# Designing a minibinder against a RidA family protein

The target is a RidA family protein from Alphaproteobacteria.

Target sequence: METERYDIIEGPGRPSICLGMARGDWFTTCCTANDFSLDITGQTRDIFDVFDRHMAEAGTDISKVLFVQFWLKHMSDYDAVNAVWADWIDPENPPARSCVRADMANPNALIEIRIYAARD

Starting minibinder: NNYYEFFASIKPEKFEGMSRELFKLMAKLMSQTVAQMTGDPASVEGEWNDKGELTLSITLNSDKGPQVVATMTATFDKDDRVKKAKLDVWPAKQ

The predicted pose of the binder on its target:
Amino acid sequence: METERYDIIEGPGRPSICLGMARGDWFTTCCTANDFSLDITGQTRDIFDVFDRHMAEAGTDISKVLFVQFWLKHMSDYDAVNAVWADWIDPENPPARSCVRADMANPNALIEIRIYAARD
Amino acid sequence: NNYYEFFASIKPEKFEGMSRELFKLMAKLMSQTVAQMTGDPASVEGEWNDKGELTLSITLNSDKGPQVVATMTATFDKDDRVKKAKLDVWPAKQ
Repeated sequence: METERYDIIEGPGRPSICLGMARGDWFTTCCTANDFSLDITGQTRDIFDVFDRHMAEAGTDISKVLFVQFWLKHMSDYDAVNAVWADWIDPENPPARSCVRADMANPNALIEIRIYAARD
Repeated sequence: NNYYEFFASIKPEKFEGMSRELFKLMAKLMSQTVAQMTGDPASVEGEWNDKGELTLSITLNSDKGPQVVATMTATFDKDDRVKKAKLDVWPAKQ
């Protein structure tokens, strides 16, 4: 069974990881924003833009997302994140979701998100 | 942090058509969610019965001992895809 990887990170002094991965009928991707100077709305949109690209590369889409995990640095940002979420998700196919408070490895990351989706 | 509401939001018909690998992965993800919500470690254990049903039990392991909080049960077609699934949450009520 073939494994596809998206946004492979490697090189001197960097951990070897990928941000997105697909195998068989499932797909996952996880990241923080590319631009940490953005506010919570901007960082969240930045992540969802990456996810849209990875889903397209994996042959899936927002309607097939099954599970979403948010790690949020400040729970006071919860409502702002939910507004971006409402714009992004398919309301006919809401995924299971969890949101918890966490510190990310980069202190300027306000949010980190992982999704899992089905694919054909 | 009510894990009952988390499981109640999950529609088991959405598991239909999943590979067995994805079905097991979903159980693991749900166990991690419950562990994060409760602060207790969680585990998943699988068992097949004589009728070819796979049951994946999600257990919280608190200082009061293990407690099964949910089970995911499925049958599979010839291509190892979920044919029928159900999700049960425990304890149901007091």

All structures and binding effects here are computed predictions, not laboratory measurements.

## Trial 1

What happens when the binder takes F6I, S19K and E21Y together?

Prediction: Binding is greatly reduced, and no reliable complex emerges. In the starting design, F6 rests on target A96, loop residue S19 hydrogen-bonds to target D25, and E21 forms a salt bridge with target R23 while touching W26. Losing the polar pairings could be costly, but the changes cannot be judged separately.

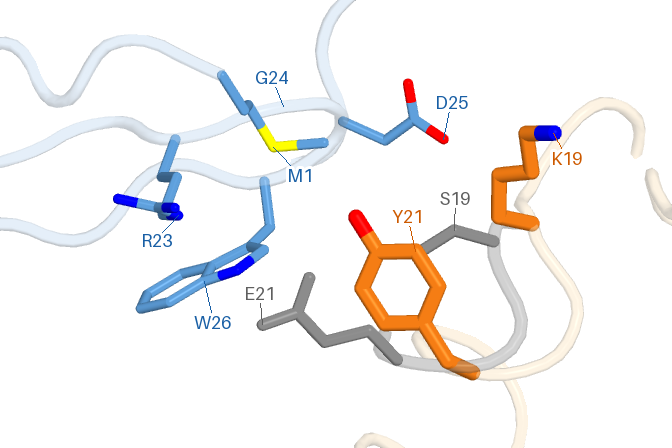
E21Y and S19K near target R23, D25 and W26, with old side chains gray, new ones orange and target residues blue. Here and below, any dashes link polar atoms that lie close in one sampled model; the description keeps to bonds found in a majority of the models.

## Trial 2

How does E21R, in the binder's second helix, fare?

Prediction: It is predicted to bind worse, with no dependable placement on the target. Arginine puts a positive charge where glutamate paired with target R23, probably turning attraction into repulsion.

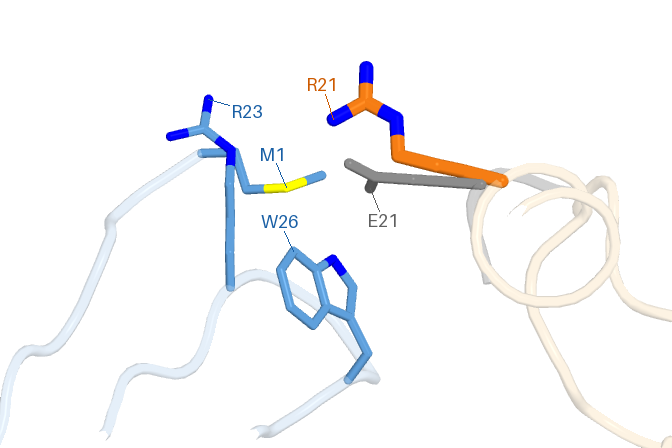
E21R beside target R23 and W26.

## Trial 3

What does L25Y do, a turn further along that helix?

Prediction: Binding is reduced. Binder L25 lies against target W26 and Y116, whereas the tyrosine variant finds no convincing pose. Its larger, hydroxyl-bearing ring may fit poorly between these aromatic neighbours.

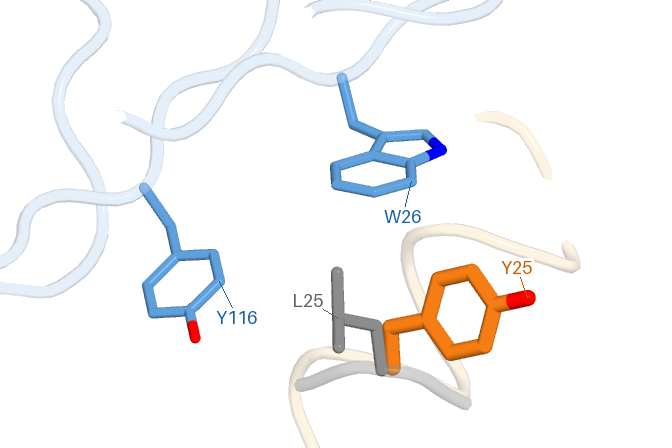
L25Y with target W26 and Y116.

## Trial 4

What follows from Q36E, later in the same helix?

Prediction: Binding is essentially unchanged. Glutamine touches target V100, while glutamate instead accepts a hydrogen bond from target W71. The exchange seems roughly even, and the starting design remains the parent sequence.

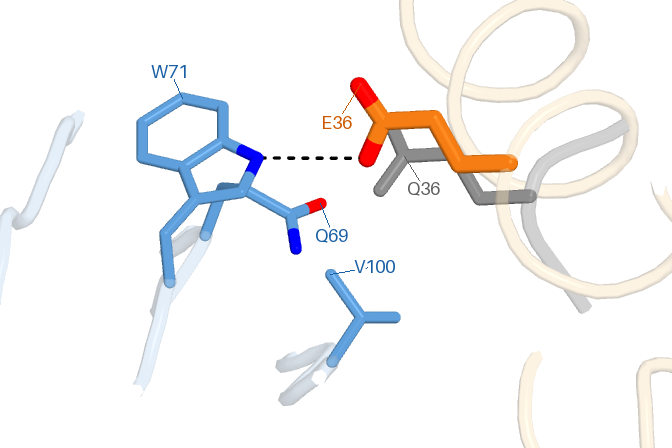
Q36E among target Q69, W71 and V100.

## Trial 5

How does the binder respond to M26L?

Prediction: Predicted binding stays about level. Methionine packs against target L66, which leucine only grazes, so this contact apparently contributes little. The parent sequence keeps methionine.

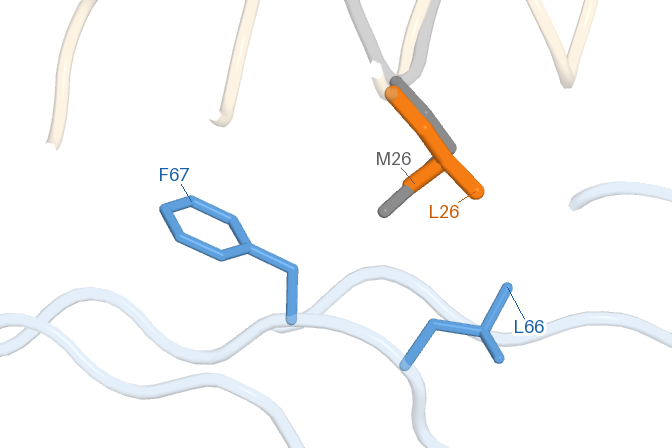
M26L near target L66 and F67.

## Trial 6

What is the effect of R81K, on the binder's fourth strand?

Prediction: Binding is effectively unchanged. Arginine rests against target D25 and forms a salt bridge with it; lysine keeps the charge but hardly reaches it. That bridge seems dispensable here, although R81 stays.

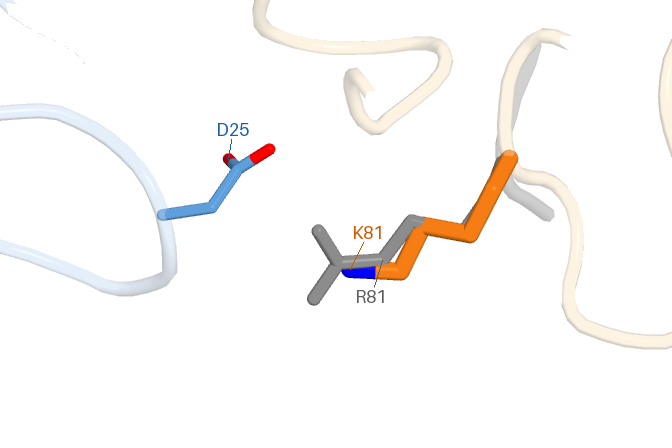
R81K beside target D25.

## Trial 7

What comes of L22F, early in the second helix?

Prediction: This design is predicted to bind better and becomes the parent sequence. Leucine touches target D25 and W26. Phenylalanine keeps both and extends to L66, A117 and A118, suggesting that its broad ring fills a largely nonpolar patch more completely. Binder K14 also gains a hydrogen bond to target N93, while binder M26 loses its packing on target L66.

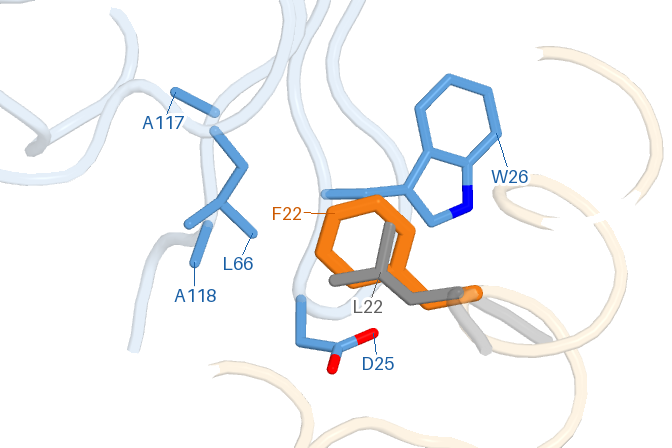
L22F among target D25, W26, L66, A117 and A118.

## Trial 8

How do F6V, M26F and K28Q perform together?

Prediction: Binding is improved, and all three enter the parent sequence. In the first helix, F6 had been touching target F67, A96 and R97; the smaller valine lies against R97 and S98. Binder F26 packs against target F67, which methionine only brushed, while binder L29 loses that contact. Neither lysine nor glutamine at 28 steadily touches the target. Aromatic packing may help, but no single change can claim the gain.

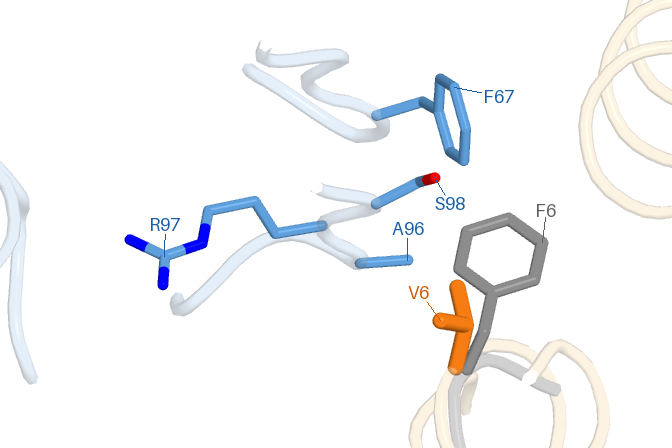
F6V near target F67, A96, R97 and S98.

## Trial 9

Does S43N, on the binder's first strand, make a difference?

Prediction: Binding is more or less unchanged. Neither small polar residue makes lasting contact with the target, which probably explains the indifference. Serine stays.

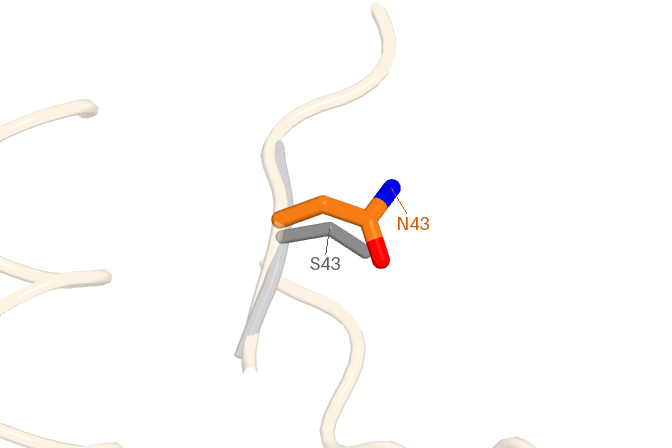
S43N, with no target residue close enough to draw.

## Trial 10

Where does L29V, in the middle of the second helix, lead?

Prediction: Predicted binding is improved, so V29 joins the parent sequence. Leucine touches target Y116, while valine touches both Y116 and F67. Binder F7 and T33 also come to rest on target F67. The shorter side chain may let the surrounding helices settle around that ring.

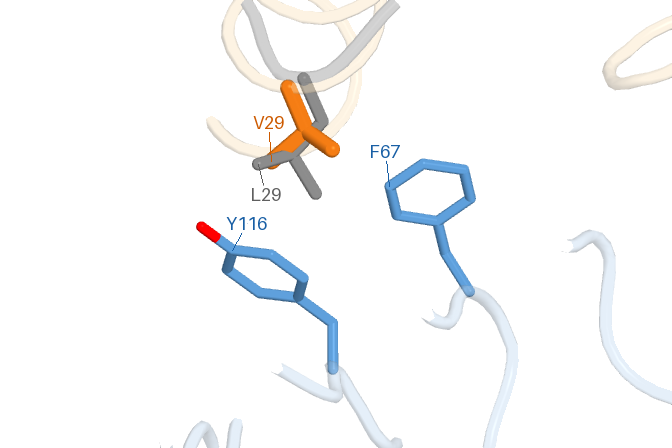
L29V beside target F67 and Y116.

## Trial 11

What happens with F22Q, Q36E and S43D combined?

Prediction: The variant is predicted to bind much worse and has no trustworthy pose. Glutamine puts a polar amide where F22 covered the patch around target W26 and L66. In the parent sequence, Q36 now hydrogen-bonds to target W71, and S43 makes no steady contact. Since Q36E and a different substitution at 43 were tolerated earlier, F22Q is the likeliest cause, though it is not isolated.

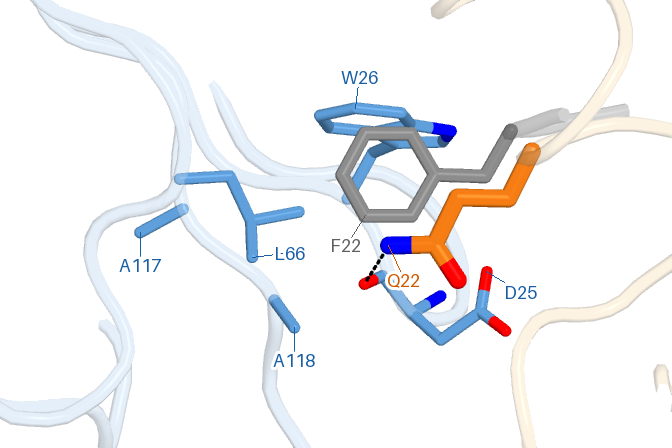
F22Q with target D25, W26, L66, A117 and A118.

## Trial 12

How does F22M compare with the parent sequence?

Prediction: Binding is sharply reduced. Methionine still reaches target D25, W26 and A118, but misses L66 and A117. Binder E21 also loses its hydrogen bond to target W26, and binder R81 its packing on D25. Being nonpolar seems insufficient: a flexible chain does not reproduce the ring's shape.

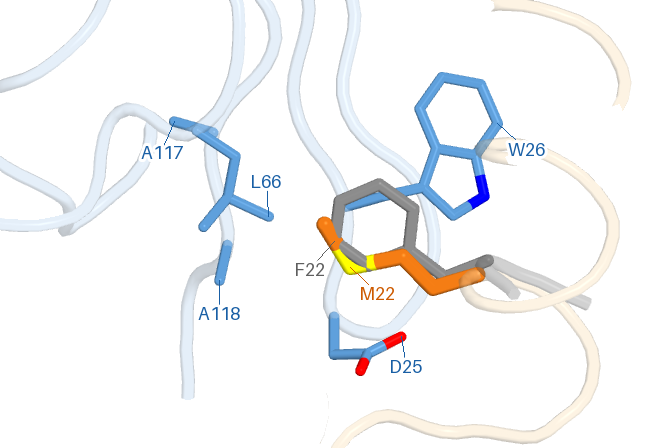
F22M amid target D25, W26, L66, A117 and A118.

## Trial 13

What do S19A, E21N and F26T do as a group?

Prediction: Binding is reduced by a wide margin, leaving the pose uncertain. Alanine lacks the hydroxyl that S19 offers target D25, asparagine lacks the charge that pairs with target R23, and threonine offers target F67 no ring. Any or all of these losses could matter.

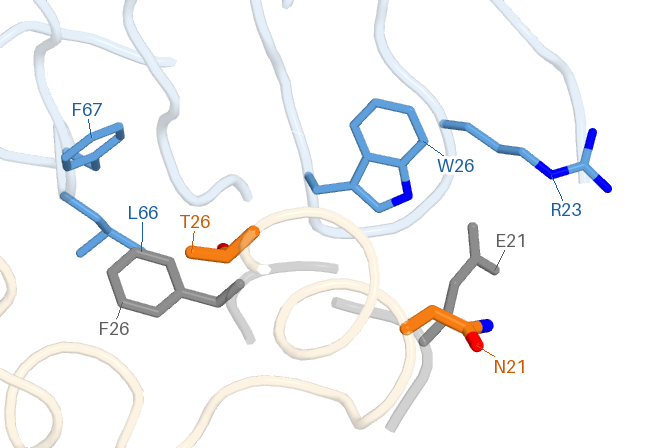
E21N and F26T near target R23, W26, L66 and F67.

## Trial 14

How does T33V, in the second helix, turn out?

Prediction: Binding is practically unchanged. The similarly shaped valine keeps threonine's contact with target F67 and adds S98. Binder Q36 gains a hydrogen bond to target Q69, but binder F7 leaves target F67. These shifts may offset one another, and T33 is retained.

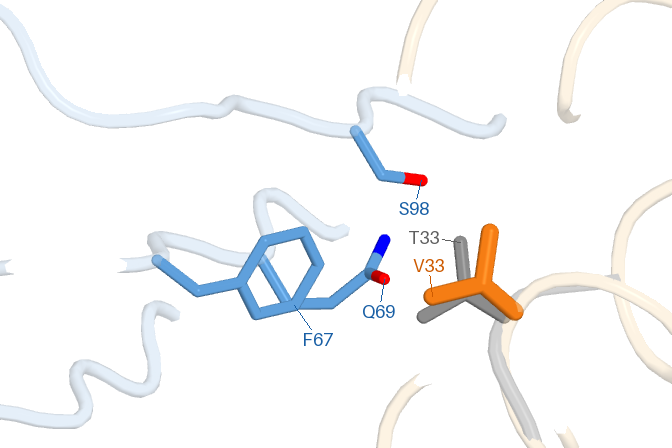
T33V with target F67, Q69 and S98.

## Trial 15

What results from F22A?

Prediction: It is predicted to bind far worse. Of the patch that phenylalanine covers, alanine touches only target W26, and binder E21 loses its hydrogen bond to that residue. A new hydrogen bond from binder K14 to the backbone of target V65 apparently cannot offset the lost packing.

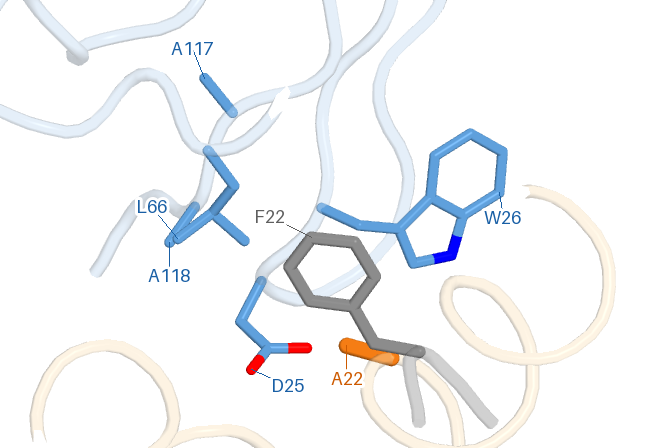
F22A near target D25, W26, L66, A117 and A118.

## Trial 16

How does the binder fare with I10V, S19P and F26L?

Prediction: Binding is strongly reduced, with no credible arrangement of the complex. Valine shortens a loop side chain that rests on target A96. Proline removes both the hydroxyl and the backbone NH with which S19 can bond to target D25, and leucine replaces the ring against target F67. Leucine at 26 was tolerated in an earlier setting, making proline a plausible suspect, but the blame remains unresolved.

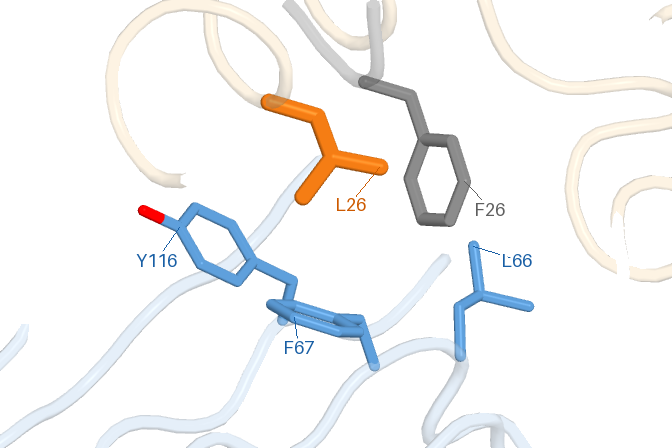
F26L beside target L66, F67 and Y116.

## What the target wants from a binder

The best design comes from trial 10 and carries F6V, L22F, M26F, K28Q and L29V. It is predicted to bind far better than the starting design, with a confidently modelled interface.

Final sequence: NNYYEVFASIKPEKFEGMSREFFKLFAQVMSQTVAQMTGDPASVEGEWNDKGELTLSITLNSDKGPQVVATMTATFDKDDRVKKAKLDVWPAKQ

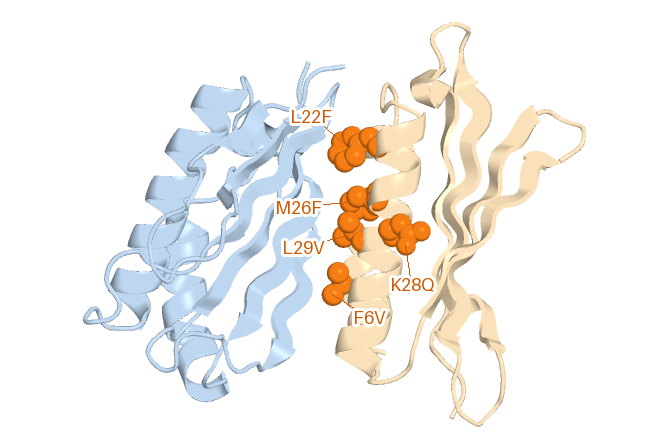
The final complex, with the target pale blue, the binder pale orange and side chains that differ from the start as orange spheres.

The predictions favor a binder whose second helix presents well-fitted nonpolar side chains. The clearest preference is phenylalanine at binder position 22, spanning target D25, W26, L66, A117 and A118. Leucine does less well there, and methionine and alanine fall far behind phenylalanine.

Bigger is not always favored. Binder position 25 prefers leucine to tyrosine against target W26, and position 29 prefers valine to leucine against target F67 and Y116. Binder F7, F26 and T33 also surround target F67, while V6 and I10 cover the target's A96 to S98 stretch. Support for V6 and F26 comes only from a combined change.

Among polar contacts, the predictions favor keeping binder E21 opposite target R23 and avoiding a positive charge in its place. Binder S19, which bonds to target D25, also looks worth keeping, although it is only ever changed alongside other residues. Binder positions 33, 36, 43 and 81 tolerate the conservative single changes tried, and an added hydrogen bond there does not by itself improve predicted binding.